The starting design was a 120-residue nanobody, modelled with all three of its CDR loops against the UPF0248 protein B6F84_01540 from Thermoprotei. Whether a change strengthened, weakened or maintained binding was decided by computation, and the structures were likewise computed rather than measured.

The target: MKIKEAINMIIWKYKDRKEDFQLVIRDRFVNEVEIPFKDIQRVDNNYIYLYNETIIPLHRVLRIKKGNITIWRRYST

The starting nanobody: QVQLQESGGGLVQPGGSLRLSCAASGSISGYFSIGWYRQAPGKQREQVATIYGPSAIYYADSVKGRFTISRDNAKNTVYLQMNSLKPEDTAVYYCNARKYIFAPDDYDSWGQGTQVTVSS

Modelled complex:
């Protein structure tokens, strides 16, 4: 499953359970930052849009977690 | 690019508290990240606490449970409440704001720093 499809499935299919999901992204200072899905407004082919009007390029996404469980990984085994 | 000014540093005894303020010259609500870094003499600058996007917060392990970052968007100000201060918290504390995750390092806004000294 491609990253855009995975994000959209969580936003729309699991909208009542968004608090269970975290987006793990690469950041230059801390390596990994966890962004709660409740902060995500929408996604297109290139970017994730947060409610504070900032954006995250899709290629910065490393994993998607539900609780402590990884449900999507850019470089799976 | 906003301008940042820190205040609230000073000399405090171990176990004491300080509240740092970072006043921004404009709106910070649309920034990818805003937060606090510190640098002790002879050491590399380290991240202390940062707000990412609308609600995500990072704390360094060394300050978890003792420090709290908060933001007042109406005042364009970010705070760092520092409790249970230890000598190893002694450093110059810098406010940082980063508009975009993909911007080069030289596009960050940095304050000039405020000295925090924890000594008996």
């Amino acid at each position: 499953m491609k990253i855009k499809e995975a994000i959209n499935m969580i936003i729309w299919k699991y909208k009542d359970r968004k608090e269970d999901f975290q987006l793990v992204i690469r950041d230059r200072f801390v390596n990994e930052v966890e962004i709660p899905f409740k902060d995500i407004q929408r996604v297109d082919n290139n970017y994730i849009y947060l409610y504070n009007e900032t954006i995250i390029p899709l290629h910065r996404v490393l994993r998607i977690k539900k609780g402590n469980i990884t449900i999507w990984r850019r470089y799976s085994t | 690019q906003v301008q940042l000014q820190e205040s609230g540093g000073g000399l405090v005894q171990p176990g004491g508290s300080l509240r740092l303020s970072c006043a921004a010259s404009g709106s910070i609500s649309g920034y990818f990240s805003i937060g606090w870094y510190r640098q002790a003499p002879g050491k590399q600058r380290e991240q202390v606490a940062t707000i990412y996007g609308p609600s995500a917060i990072y704390y360094a392990d060394s300050v978890k449970g003792r420090f709290t970052i908060s933001r007042d968007n109406a005042k364009n100000t970010v705070y760092l409440q520092m409790n249970s201060l230890k000598p190893e918290d002694t450093a110059v504390y810098y406010c940082n704001a980063r508009k975009y995750i993909f911007a080069p390092d030289d596009y960050d806004s940095w304050g000039q720093g405020t000295q925090v000294t924890v000594s008996s």

Residues are numbered sequentially along each chain, not by an antibody scheme. In CDR1, the binder's Phe32 rested against target Ile25 and Thr54. In CDR2, Pro54 nestled among target Asp39, Leu50, Tyr51 and Asn52, while Ser55 hydrogen-bonded to target Lys38 and Asp39. CDR3 laid Ile101 and Phe102 along the target's stretch from Ile55 to Arg60. It also formed salt bridges with a target loop, Arg98 pairing with Asp27, and Asp105 and Asp108 with Arg28. Each step changed the incumbent, the best design up to that point, and was compared with it. Changes are always named by their position in the binder.

The first step was Y100W, and predicted affinity decreased. The CDR3 tyrosine had made no lasting contact with the target, and neither did the tryptophan. The larger ring found no partner in this pose, though the contacts do not explain why it did worse. The starting design remained the incumbent.

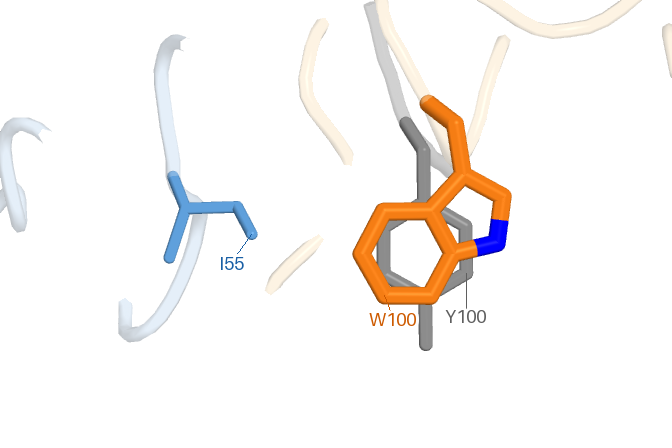
Y100W near target Ile55, with the old side chain in gray, the new one in orange and the target's residues in blue. The close-ups each come from a single predicted structure, whose polar contacts are dashed; some don't hold up in repeat predictions, and the text doesn't count them.

Y31E, Y58A and D108F came next, and together they were predicted to diminish binding sharply. The variant could not be placed reliably on the target. Originally, the backbone of Tyr31 had bonded to target Asn52, Tyr58 had leaned on Val30, and Asp108 had paired with Arg28. Losing an aromatic ring and a salt bridge at once may have been too much, but no single change can be blamed.

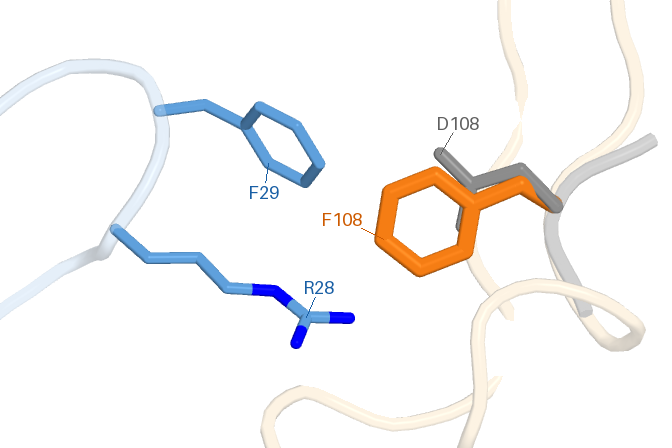
D108F beside target Arg28 and Phe29.

D108E left predicted affinity essentially unchanged. Glutamate carries the same charge as aspartate on a longer arm, and it kept the salt bridge to target Arg28. Elsewhere, gains and losses seemed to cancel: Tyr100 reached target Ile55 and Pro57, for example, while Ala56 slipped off Ile35. The change was not kept.

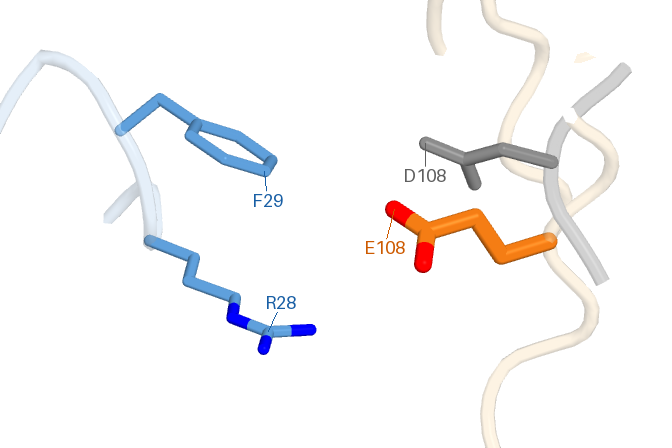
D108E with target Arg28 and Phe29.

With G53D, in CDR2, predicted affinity fell steeply, and no dependable pose emerged. The glycine had only grazed target Leu50 and Asn52. A likely reading is that this spot has little room for a side chain, particularly a charged one beside a leucine, or that the loop needs a backbone shape that glycine adopts easily.

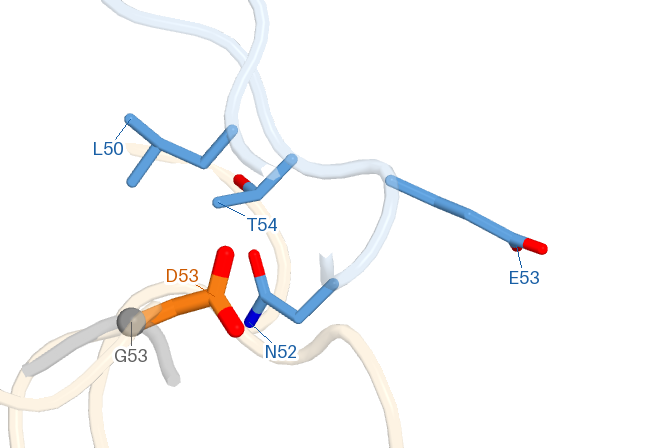
G53D laid onto the earlier design's pose, with target Leu50, Asn52, Glu53 and Thr54.

The combination of F32V, P54K and F102W was expected to reduce affinity greatly, again leaving the binding pose uncertain. It altered a nonpolar contact in every CDR: Phe32 against target Ile25 and Thr54, Pro54 in its niche by Leu50 and Tyr51, and Phe102 against Ile55 and Pro57. Shrinking the first, charging the second or enlarging the third could each have spoiled the fit.

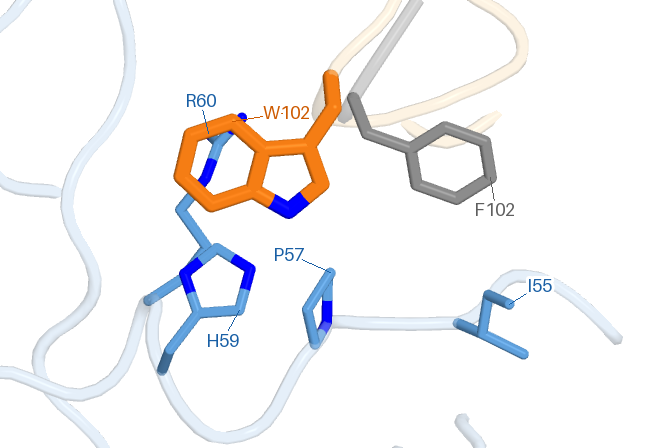
F102W laid onto the earlier design's pose, near target Ile55, Pro57, His59 and Arg60.

Y52F, A56L and Y100W were then made together, and predicted affinity increased. The pose shifted. Phe52 gave up the tyrosine's hydrogen bond to target Asp27 but stayed against Asp27 and Val33 and added Val30. Leu56 extended alanine's contact with target Ile35 to Pro36. Trp100 now lay against target Ile56, Pro57 and Arg60, and the unchanged Phe32 reached Ile35 and Leu50.

Broader nonpolar contact is a plausible source of the gain, although the credit cannot be divided. Tryptophan at position 100 had been unfavorable alone, so its role apparently depended on its companions and the new pose. This variant became the incumbent.

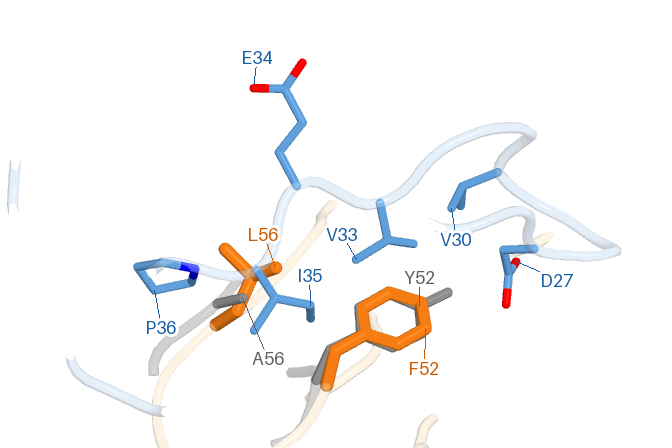
Y52F and A56L with target Asp27, Val30, Val33, Glu34, Ile35 and Pro36.

P104N, in CDR3, was predicted to boost binding. The proline had no settled partner, whereas asparagine hydrogen-bonded to target His59. Nearby, Trp100 added target Ile25 and Ile55, and the backbone of Ala103 bonded to target Tyr47, though Asp106 lost a salt bridge to Arg60. Releasing proline's constraint on the backbone may have let the whole loop sit better. The change was carried forward.

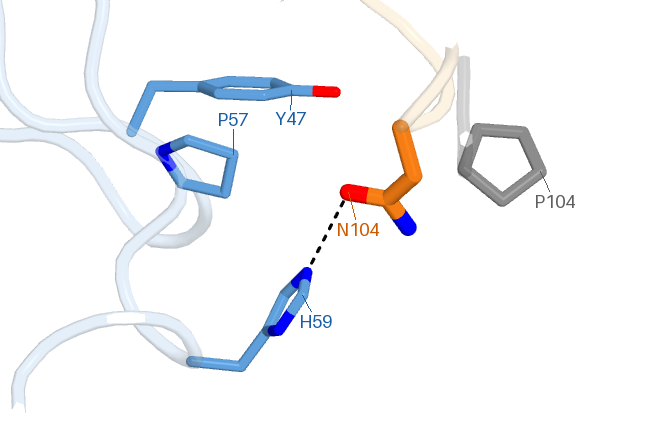
P104N beside target Tyr47, Pro57 and His59.

A step combining W100L, I101G and D108E made no appreciable difference to predicted affinity. Leu100 held on to target Ile56, Pro57 and Arg60 but lacked tryptophan's reach to Ile25 and Ile55. Ile101 had only brushed the target, and the glycine replacing it made a backbone hydrogen bond to Arg60. Glu108 preserved the bridge to Arg28. A smaller hydrophobic residue thus seemed workable at position 100 in this company, but the incumbent stayed.

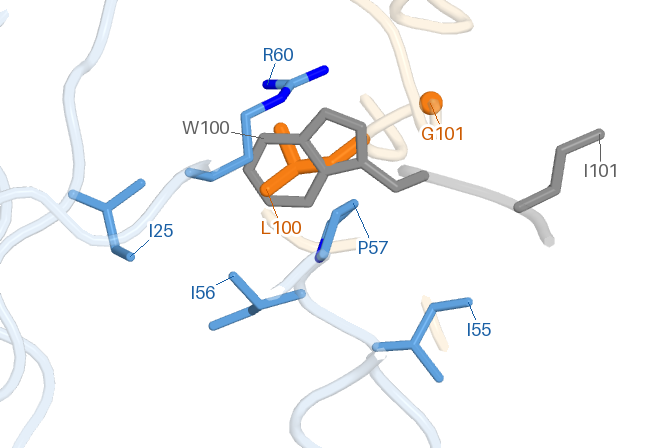
W100L and I101G with target Ile25, Ile55, Ile56, Pro57 and Arg60.

D108E was then tried alone on that incumbent, and this time it was expected to enhance affinity. Both acids paired with target Arg28, and the one new contact lay elsewhere, between Phe32 and target Thr54. The longer side chain may have suited the shifted pose, which would explain why it had been neutral in the starting design, but the contacts offer little evidence. Glu108 joined the incumbent.

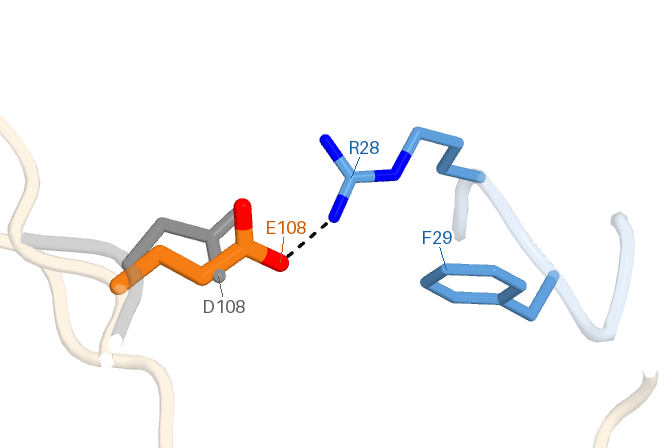
D108E next to target Arg28 and Phe29.

Predicted affinity held steady with S29N. Serine and asparagine alike only skimmed target Asn52 and Glu53, as might be expected of small polar residues at the rim of an interface. Some neighboring CDR1 contacts dropped away without an evident net cost, and the serine was retained.

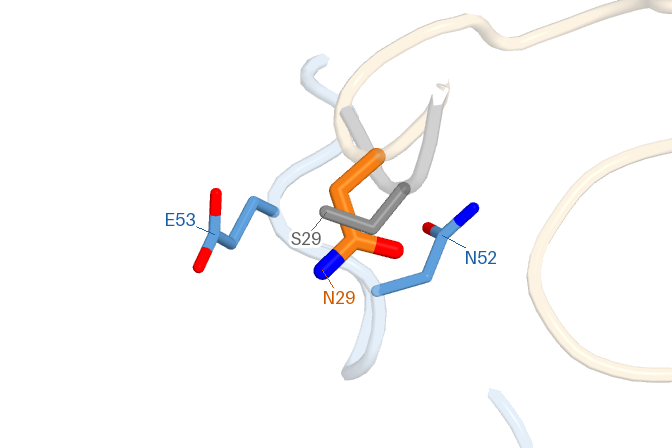
S29N near target Asn52 and Glu53.

E108Q was predicted to diminish binding. Glutamine is nearly the size and shape of glutamate but has no charge, and the salt bridge to target Arg28 dwindled to a faint touch. This close comparison suggests that the negative charge was what mattered most here. Glu108 stayed.

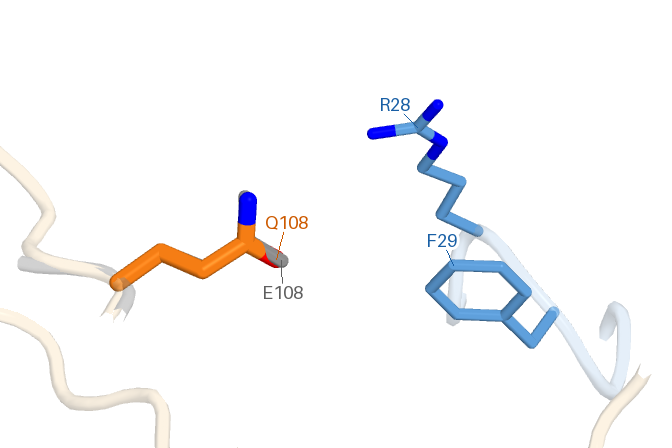
E108Q with target Arg28 and Phe29.

Y31H, S55V and Y58F together brought a large decrease in predicted affinity, with no trustworthy pose. Tyr31 had been only marginally involved. Ser55, however, had hydrogen-bonded to target Lys38 and Asp39, and Tyr58 had bonded to the backbone of Glu34 while resting on Val30 and Val33. Valine and phenylalanine both lack a hydroxyl, so lost hydrogen bonds are a reasonable suspect, although none of these changes was tested alone.

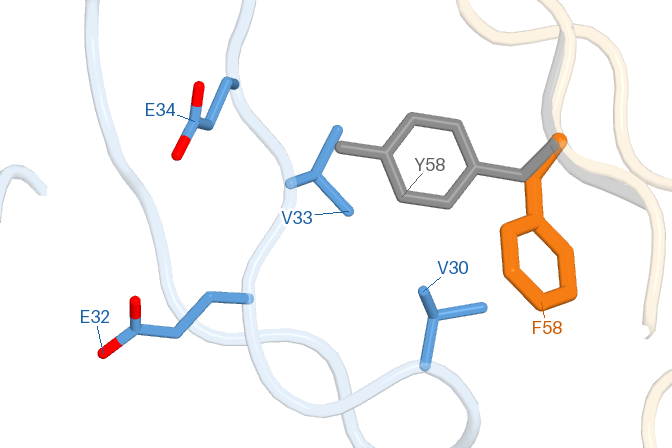
Y58F laid onto the earlier design's pose, with target Val30, Glu32, Val33 and Glu34.

R98S was expected to leave affinity about where it was. The arginine had formed a salt bridge with target Asp27 and leaned on Phe29, and serine maintained neither contact. The contacts do not account for this tolerance, though the cost of stripping water from charged groups can offset what a salt bridge provides. The incumbent kept Arg98.

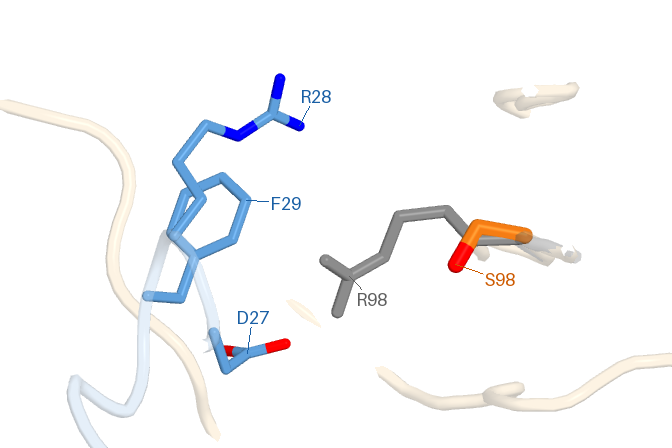
R98S near target Asp27, Arg28 and Phe29.

After P54T, predicted affinity dropped sharply and the complex could no longer be modelled with confidence. Proline had fitted against target Asp39, Leu50, Tyr51 and Asn52, and its ring probably both filled that niche and held the CDR2 turn in shape. Threonine is similar in size but more polar and less constrained. The result was consistent with the earlier variant carrying lysine here, and Pro54 remained.

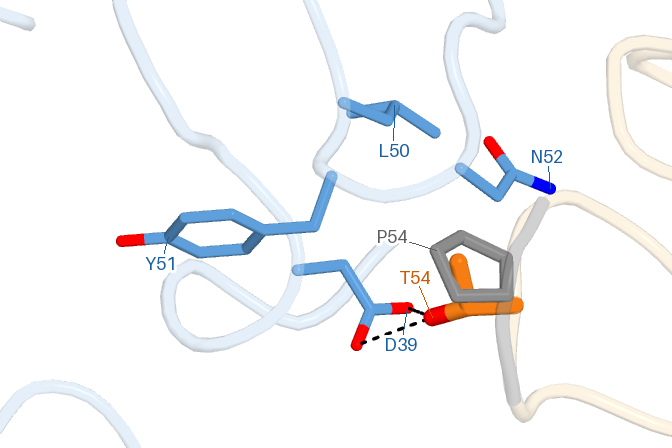
P54T laid onto the earlier design's pose, among target Asp39, Leu50, Tyr51 and Asn52.

W100H was predicted to diminish binding severely. Tryptophan had spanned target Ile25, Ile55, Ile56, Pro57 and Arg60, while histidine made no persistent contact, and backbone bonds to target Thr54 and Tyr47 disappeared too. Given that leucine had been accommodated, this largely nonpolar patch seems to need a hydrophobic partner more than an aromatic one. Trp100 was retained.

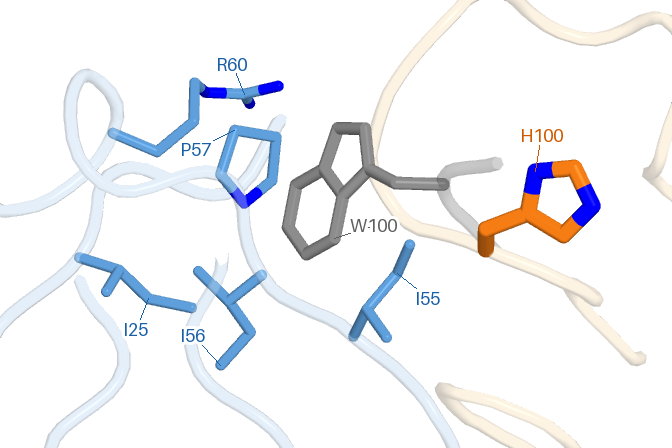
W100H with target Ile25, Ile55, Ile56, Pro57 and Arg60.

L56N decreased predicted affinity. Asparagine stayed against target Pro36 and gained a hydrogen bond to the backbone of Glu34, but lost leucine's contact with Ile35. Phe32 also came away from target Ile25 and Leu50, and Ser55 lost its backbone bond to Asp39. The new polar bond apparently could not repay these losses, so leucine stayed.

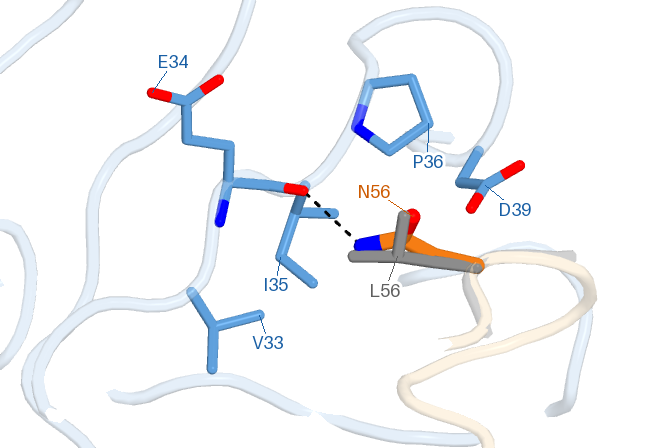
L56N beside target Val33, Glu34, Ile35, Pro36 and Asp39.

N104R had little effect on predicted affinity. Arginine gave up the hydrogen bond to target His59 and found no regular partner, while Asp105 gained a salt bridge to target Arg60. Either that bridge compensated, or the earlier benefit at this position came mostly from removing proline. The incumbent was unchanged.

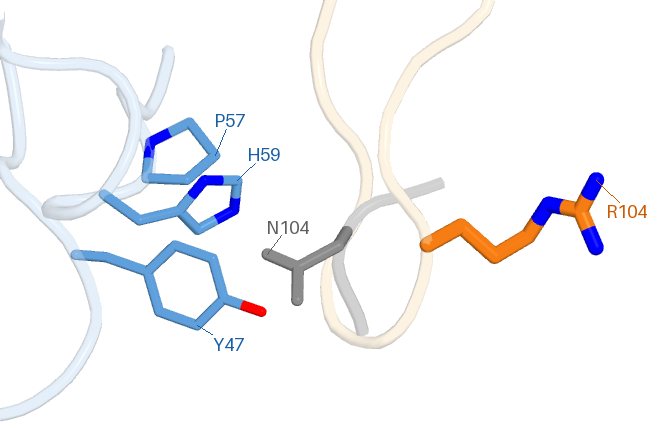
N104R near target Tyr47, Pro57 and His59.

The best design overall carried Y52F, A56L, Y100W, P104N and D108E. Its predicted affinity was far higher than that of the start, and its interface was modelled with confidence.

Its sequence: QVQLQESGGGLVQPGGSLRLSCAASGSISGYFSIGWYRQAPGKQREQVATIFGPSLIYYADSVKGRFTISRDNAKNTVYLQMNSLKPEDTAVYYCNARKWIFANDDYESWGQGTQVTVSS

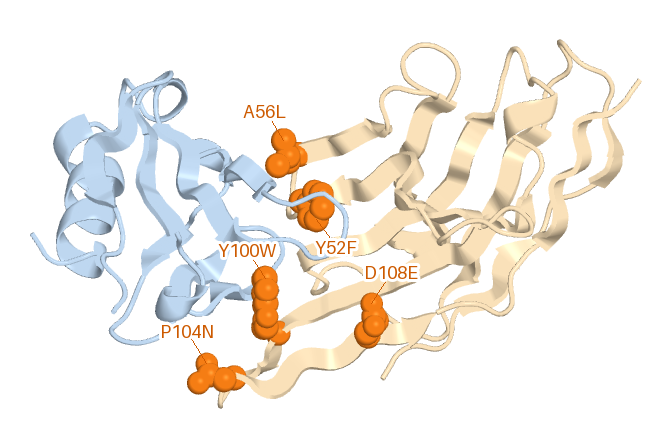
The whole final complex, with the target in pale blue, the binder in pale orange and the side chains that differ from the start as orange spheres.

For this target, the predictions favor broad hydrophobic coverage edged by well-placed polar groups. In the final pose, binder position 100 needs a sizeable nonpolar side chain, such as tryptophan, for the patch around target Ile25, Ile56 and Pro57. Position 56 does better with leucine than asparagine against target Ile35 and Pro36. Phe32, Phe52 and Phe102 extend the coverage, although their separate contributions were not isolated.

The predictions also favor glycine at 53 and proline at 54 in the turn facing target Leu50 and Asn52, and an acid at 108 for target Arg28, preferably glutamate in this pose. The hydroxyls of Ser55 and Tyr58 look worth keeping, on less direct evidence. Positions 29, 98 and 104 appear more forgiving, though asparagine outperformed proline at 104. The things to avoid are polar replacements at the hydrophobic contacts, disturbing the CDR2 turn, and removing the negative charge opposite Arg28.